Mutating a minibinder against barley chloroplast IF-1

The target is the S1-like domain of chloroplastic translation initiation factor IF-1 from Hordeum vulgare.

Target sequence: REKKNPREAKVTFEGLVTEALPNGMFRVRLENDTIILGYISGKIRSSSIRILMGDRVKIEVSRYDSSKGRIIYRLP

Starting binder: PLYEAEMIRYIRRILRENNGRMNLRQAARAFLRFLREVLGGEADRLSEDERFELYDDFIMLFIVERDRYRAARGLPSDEEEEEEEEQ

Modelled complex:
């Protein structure tokens, strides 16, 4: 049978970093105007990529708390 | 995600043991203990990418569970002052 598992698909959005917060977290405004709290993924952290206010990012929203997310890419 | 139920159970336990007073640095150390104590030899079979994914899942779950733990007690979420811990 066909088996695409869309429920397991990651939910990701593009957003703008509006504020760097203590403890390495960031406030991110999504395209739908929702503001969420982002944590930088370990892969980005290990790549020495810096995330700064004003950067555009791709963020994966947590399925446990839609007000939180994981920043997975910095967009050009 | 791999080991999701195990991570949630472990995180809830350590939050209870510490009264919800754990920062992200302590959570990172707890992840290393989780690998050793819960996964044991299975941790050695993880690829580098799988290890990063598991770490990221652990940290996100920790953040979510910590907020829930503190909210259930009616505490402010984080008046986490910037550490200035020289001493």
């Amino acid at each position: 049978r066909e088996k695409k598992n869309p429920r397991e698909a990651k939910v990701t959005f593009e957003g703008l970093v509006t504020e760097a917060l203590p403890n390495g977290m960031f406030r991110v405004r999504l395209e739908n105007d929702t503001i969420i709290l982002g944590y930088i993924s370990g892969k980005i952290r290990s790549s020495s990529i810096r995330i700064l206010m004003g950067d555009r990012v791709k963020i994966e929203v947590s399925r446990y708390d839609s007000s939180k997310g994981r920043i997975i890419y910095r967009l050009p | 995600p791999l080991y999701e139920a195990e991570m949630i159970r472990y995180i809830r336990r350590i939050l209870r043991e510490n009264n919800g007073r754990m920062n992200l640095r302590q959570a990172a150390r707890a992840f290393l203990r989780f690998l050793r104590e819960v996964l044991g030899g299975e941790a050695d079979r993880l690829s580098e990418d799988e290890r990063f994914e598991l770490y990221d899942d652990f940290i996100m779950l920790f953040i979510v569970e910590r907020d829930r733990y503190r909210a259930a007690r009616g505490l402010p979420s984080d008046e986490e002052e910037e550490e200035e811990e020289e001493q």

All structures and outcomes here are computed predictions, and none has been confirmed by experiment.

Q: The first candidate carries L2A/R45A, in a binder loop and helix 3. Neither original residue steadily touches the target. Would it be predicted to bind any differently from the starting design?

A: No, essentially no differently, so the starting design stays. Binder A45 grazes target K3, and binder E50 and E53 form salt bridges to target K3 and K4. The two original side chains seem dispensable.

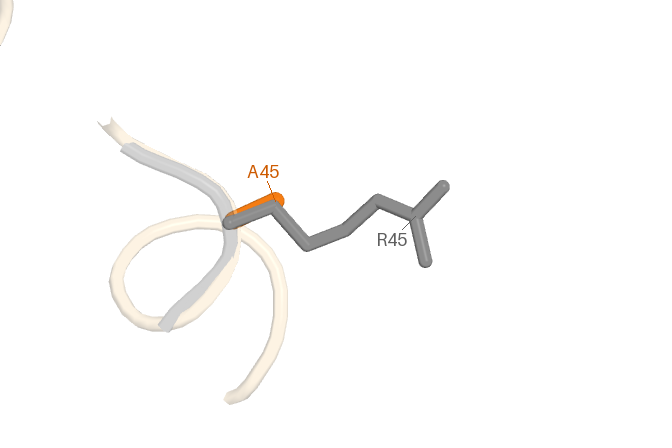
The site of R45A, with no target residue near enough to draw; close-ups show old side chains in gray, new ones in orange and target residues in blue. The close-ups each come from a single predicted structure, whose polar contacts are dashed; the description keeps to bonds found in a majority of the models.

Q: In binder helix 4, I59 rests against target Y39, while D67 pairs with target K68 beside the like-charged target D65. Does I59L/D67S make the modelled binder stickier?

A: No, about equally sticky, and neither mutation is kept. Binder L59 still meets target Y39, and binder S67 hydrogen bonds to target K68. Each replacement plausibly does enough of the old job.

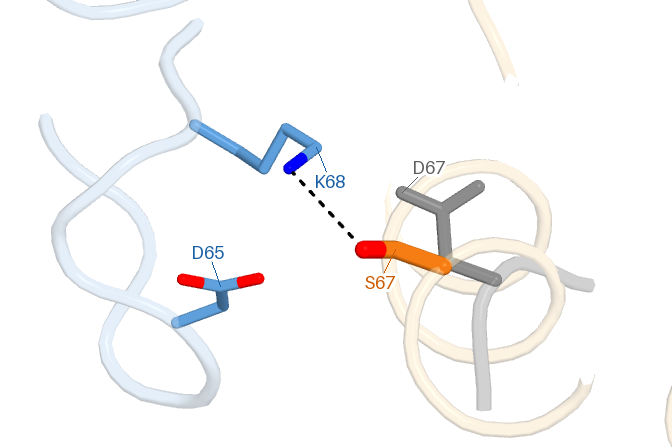
Binder mutation D67S beside target D65 and K68.

Q: Binder R68, in helix 4, hydrogen bonds to the backbone of target Y64, and binder E82, in helix 5, leans on target P22. Is R68M/E82S expected to bind worse?

A: Yes, slightly worse, so it is dropped. Neither new residue holds a steady contact. Methionine cannot donate arginine's hydrogen bond, although either loss could account for the small cost.

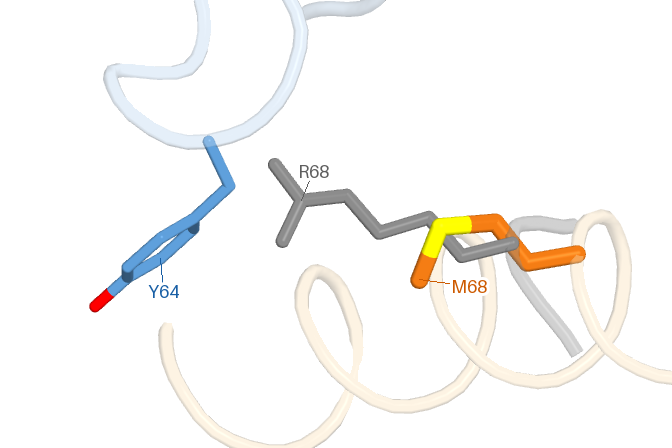
Binder mutation R68M beside target Y64.

Q: Binder Y55, in helix 4, only brushes target Y39, and binder E80, in helix 5, only brushes target N23. Does Y55V/E80T leave predicted binding better or worse?

A: Better, and this becomes the best design so far. Neither new residue steadily touches the target, though binder L24 gains contact with target N23. The contacts do not clearly explain the improvement.

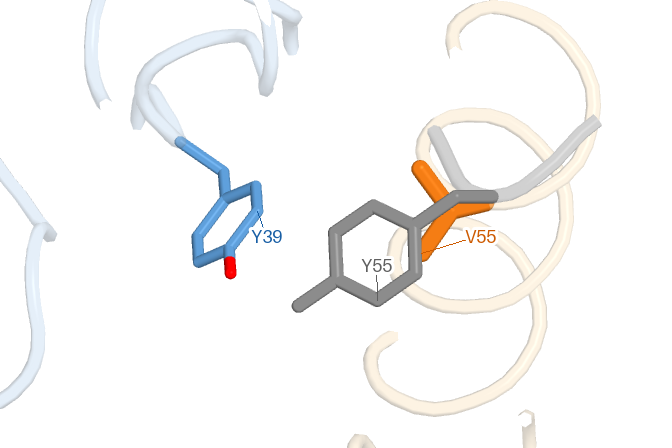
Binder mutation Y55V near target Y39.

Q: In binder helix 4, M60 lies against target S62, G69 and R70, and I63 against target M25, Y39 and K68. M60K/I63F: keep or toss?

A: Toss; predicted binding is far worse. The binder can no longer be placed reliably, so its new contacts are unknown. Lysine may be repelled by target R70, and phenylalanine may crowd the space that isoleucine filled.

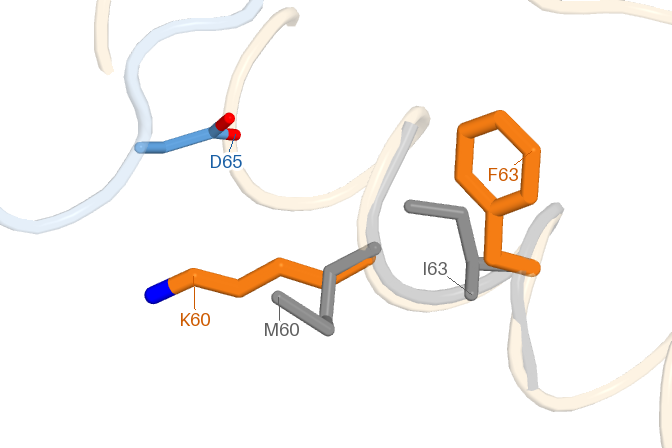
M60K/I63F with target D65, the old binder overlaid on the new pose.

Q: Binder E4, in helix 1, touches and hydrogen bonds to target Y64, while binder D67 pairs with target K68. Would E4I/D67Q be expected to bind differently from the best design so far?

A: Yes, far more weakly, and it is discarded. Its position on the target is uncertain. Isoleucine cannot make the hydrogen bond, and glutamine cannot make the salt bridge. Since binder position 67 tolerated serine, suspicion leans toward E4I.

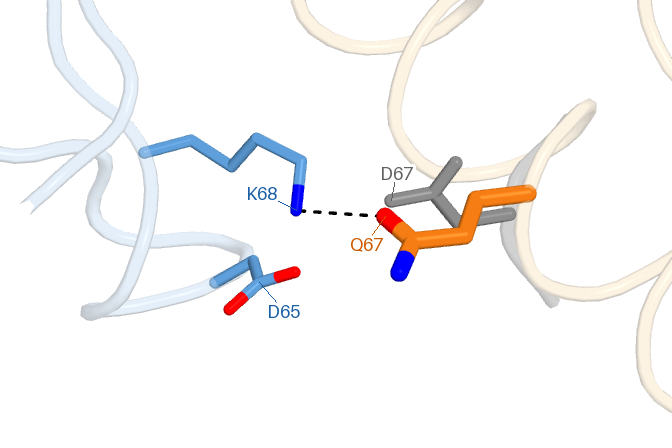
Binder mutation D67Q with target D65 and K68.

Q: Binder L75, in a loop, and T80, in helix 5, have no steady target partners. Does L75E/T80E make the binder stickier in the prediction?

A: No, probably less sticky, so it is set aside. Binder E80 gains a salt bridge to target R27, but binder L24 and I63 lose target Y39. A peripheral charge pair may be poor compensation for packing against that ring.

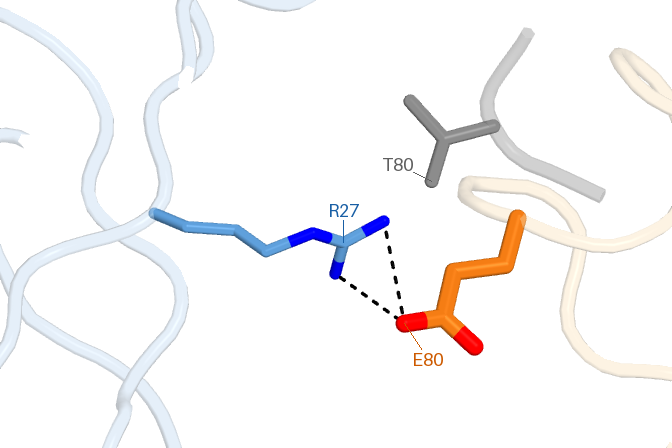
T80E with target R27, the old binder overlaid on the new pose.

Q: Binder E42, in helix 3, makes no steady contact, whereas binder M60 meets target S62, G69 and R70. Is E42G/M60I predicted to bind worse?

A: Yes, worse, and it is dropped. Binder I60 only skims target Y39, S62, Y64 and G69, and binder E53 loses its bridge to target R70. Branched isoleucine may lack methionine's reach, though glycine could also loosen helix 3.

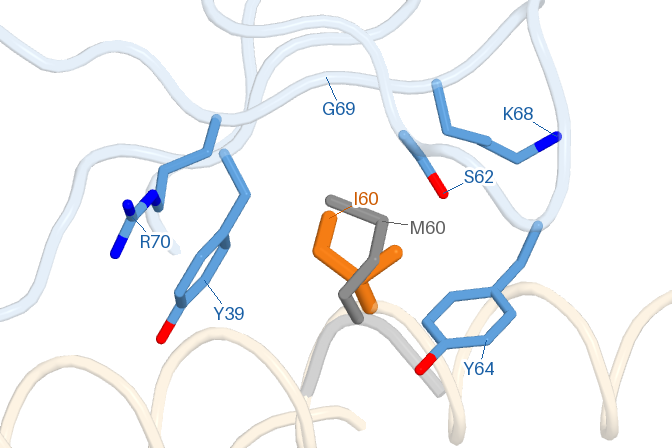
M60I among target Y39, S62, Y64, K68, G69 and R70.

Q: Binder I59 touches target Y39, and binder V64, also in helix 4, touches target Y64, D65 and K68. Does I59V/V64F leave modelled binding better or worse?

A: Far worse, so it goes no further. No dependable arrangement of the complex emerges. Valine may cover target Y39 less well, or phenylalanine may fit poorly in this version of the interface.

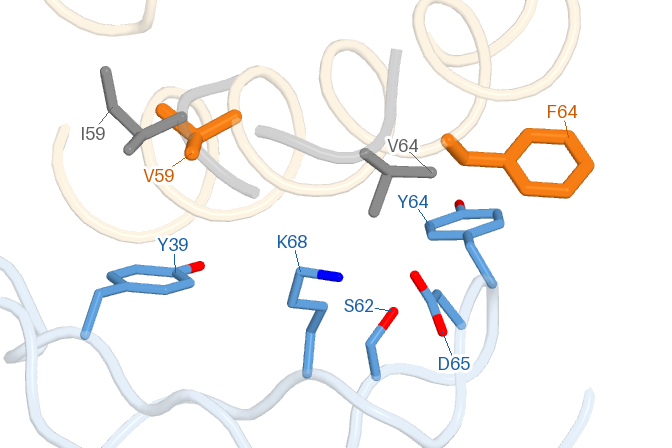
I59V/V64F with target Y39, S62, Y64, D65 and K68.

Q: Binder M60 sits against target S62, G69 and R70, and binder R68 bonds to the backbone of target Y64. M60Y/R68I: keep or toss?

A: Toss; computed binding falls sharply, and the docking becomes uncertain. The earlier candidate lacking binder R68 suffered only slightly, which suggests that tyrosine's rigid bulk is the larger problem.

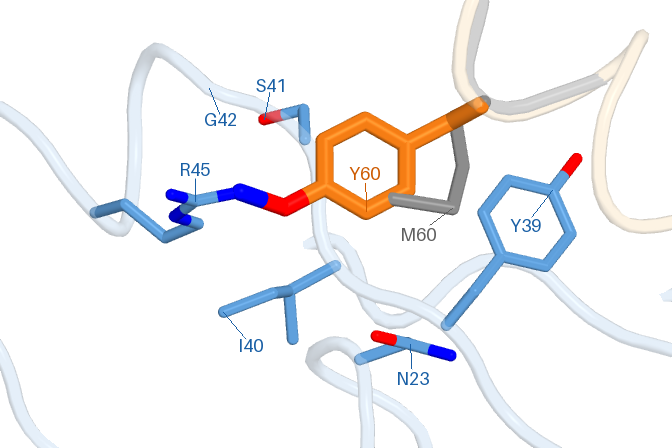
M60Y with target N23, Y39, I40, S41, G42 and R45, the old binder overlaid on the new pose.

Q: Binder P1, in a loop, touches target R63, and binder L24, in helix 2, touches target N23, M25 and Y39. In binder helix 4, D56 meets target S41, bonds to the target G42 backbone and pairs with target R70, while V64 meets target Y64, D65 and K68. Would P1K/L24Q/D56Y/V64W change predicted binding?

A: Yes, it becomes far weaker, and the candidate is rejected. There is no trustworthy placement to inspect. Removing an acid and adding a lysine near target arginines seems unfavorable, but any of these mutations could contribute.

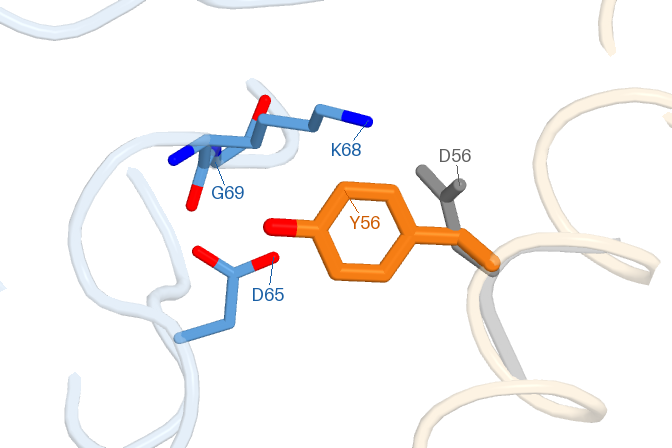
D56Y with target D65, K68 and G69, the old binder overlaid on the new pose.

Q: In binder helix 4, E53 pairs with target R70, M60 touches that same arginine, and V64 meets target Y64, D65 and K68. Binder T80 has no steady partner. Is E53W/M60Y/V64I/T80F expected to be stickier?

A: No, far less sticky, and nothing is kept. The binder's position is unresolved. Putting large rings around target R70 while removing an acidic partner may be responsible.

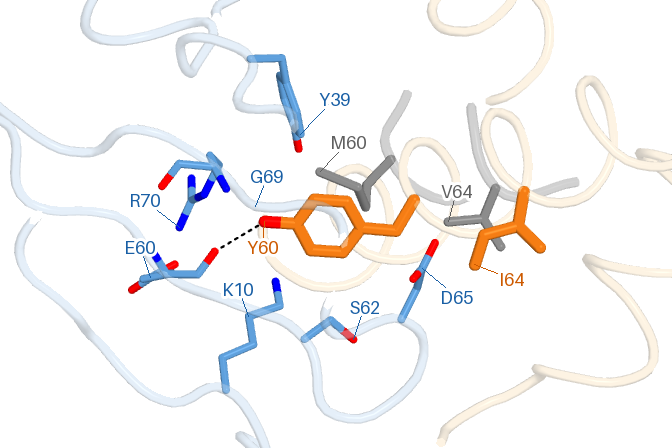
M60Y/V64I with target K10, Y39, E60, S62, D65, G69 and R70.

Q: Binder E53 has its salt bridge to target R70, while binder E84, in the terminal loop, has no steady contact. Is E53Y/E84S predicted to bind worse?

A: Yes, far worse, so it is dropped. Binder Y53 merely grazes target R70, which pairs with binder D57 instead, and binder L24 and I63 lose target Y39. The tyrosine may shift the interface well beyond its own site.

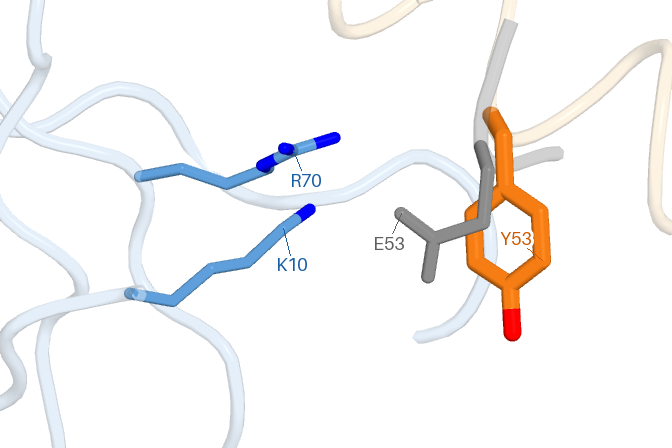
Binder mutation E53Y with target K10 and R70.

Q: Binder R25, in helix 2, lightly touches target N23, and binder D56 engages target S41, G42 and R70. Does R25L/D56H leave computed binding better or worse?

A: Far worse, and it is discarded. The complex cannot be modelled with confidence. Histidine is larger than aspartate and lacks its negative charge, making D56H the likelier cause.

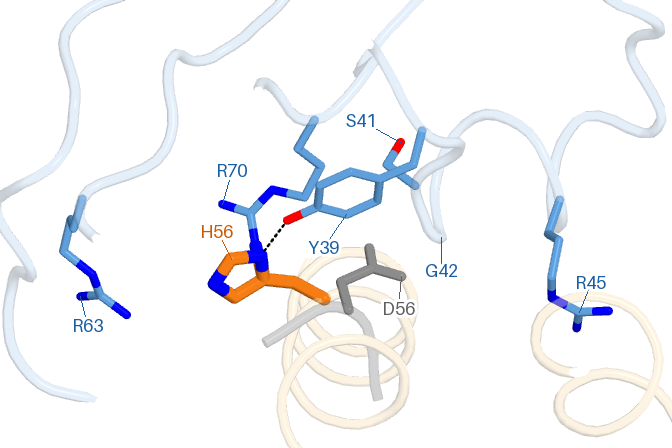
D56H with target Y39, S41, G42, R45, R63 and R70.

Q: Binder E4 hydrogen bonds to target Y64, and binder E53 pairs with target R70. E4L/E53F: keep or toss?

A: Toss; expected binding is far worse, with no reliable docking. Both mutations trade an acid for a hydrophobic side chain unable to make the old polar contact. Their effects cannot be separated.

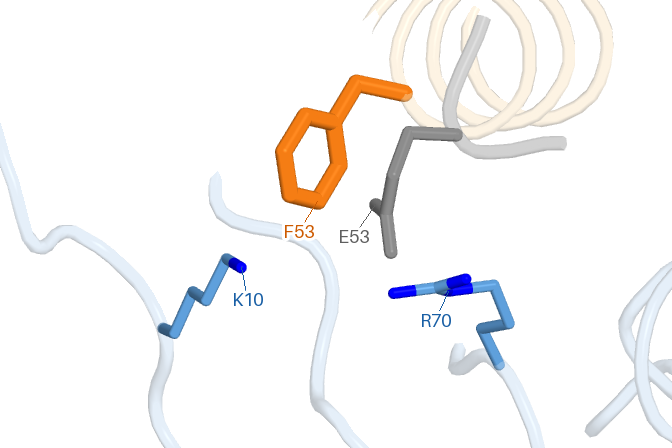
Binder mutation E53F with target K10 and R70.

Q: Binder M60 lies against target S62, G69 and R70, and binder E86, in the terminal loop, has no steady partner. Would M60E/E86Q be predicted to bind differently from the best design so far?

A: Yes, more strongly, and both mutations join Y55V/E80T. Binder E60 forms a salt bridge to target R70, hydrogen bonds to target S62 and lies against target Y39 and Y64. Glutamate plausibly keeps methionine's slender reach while adding a complementary charge. Binder D57 also pairs with target R70 as binder E53 lets go, so the old bridge is not always needed.

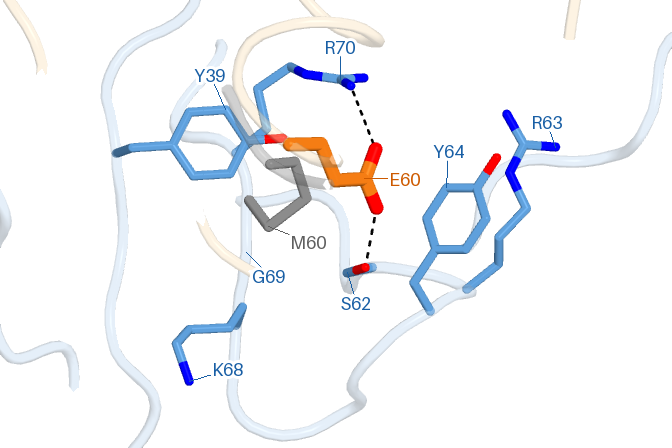
M60E among target Y39, S62, R63, Y64, K68, G69 and R70.

Q: Binder N23, in a loop, has no steady contact. Binder V55 and T80 now brush target G42 and P22, respectively, and binder V64 rests on target Y64. Does N23T/V55Y/V64F/T80E make the modelled binder stickier?

A: Yes, stickier, and all are kept, which undoes Y55V/E80T. Binder Y55 settles against target G42 and binder F64 against target Y64, while binder T23 and E80 have no steady partners. Binder E60 gains a salt bridge to target R63 and a hydrogen bond to its backbone. V64F fared badly alongside I59V, so it may depend on having binder I59 or E60, but no single mutation can take the credit.

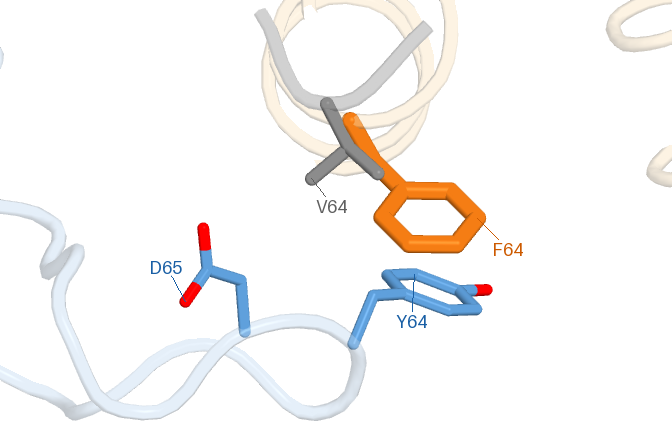
Binder mutation V64F with target Y64 and D65.

Q: Binder E60 now engages target S62, R63, Y64 and R70, and binder D78, in helix 5, hydrogen bonds to target N23. Is E60I/D78E expected to bind worse?

A: Yes, far worse, and it is rejected. The binder has no dependable placement. Isoleucine can supply none of glutamate's polar contacts, which is the likely reason, although lengthening binder D78 may also matter.

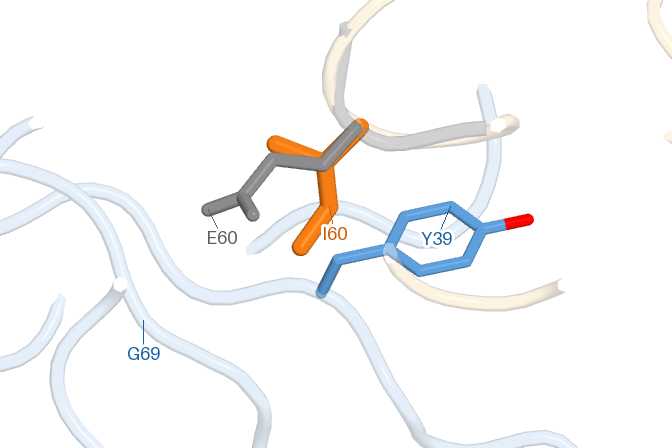
E60I with target Y39 and G69, the old binder overlaid on the new pose.

The best design overall carries N23T/M60E/V64F/E86Q and is predicted to bind far better than the start.

Final binder: PLYEAEMIRYIRRILRENNGRMTLRQAARAFLRFLREVLGGEADRLSEDERFELYDDFIELFIFERDRYRAARGLPSDEEEEEEEQQ

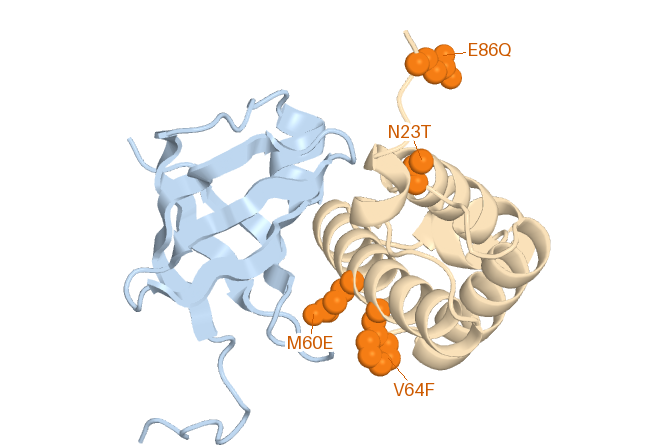
The final complex, with the target pale blue, the binder pale orange and side chains that differ from the start as orange spheres.

The predictions favor a binder whose helix 4 offers acids to the target's basic residues. Binder E60 reaches target S62, R63 and R70, and binder D56 holds target R70 and the target G42 backbone. Binder D49, D57 and D67 add bridges to target K43, R63 and K68, respectively, though serine appears tolerable at binder position 67.

Around these charges, the predictions favor hydrophobic packing: binder I59 and I63 on target Y39, binder L61 and F64 on target Y64, and binder F52 and Y55 over target G42. Leucine also seems acceptable at binder position 59, while the best choices at 55 and 64 appear to depend on their neighbors.

The predictions disfavor candidates with lysine, isoleucine or tyrosine at binder position 60, rings at 53 or 56, or a hydrophobic replacement for binder E4, which hydrogen bonds to target Y64. Because every candidate combines mutations, each of these preferences remains an inference.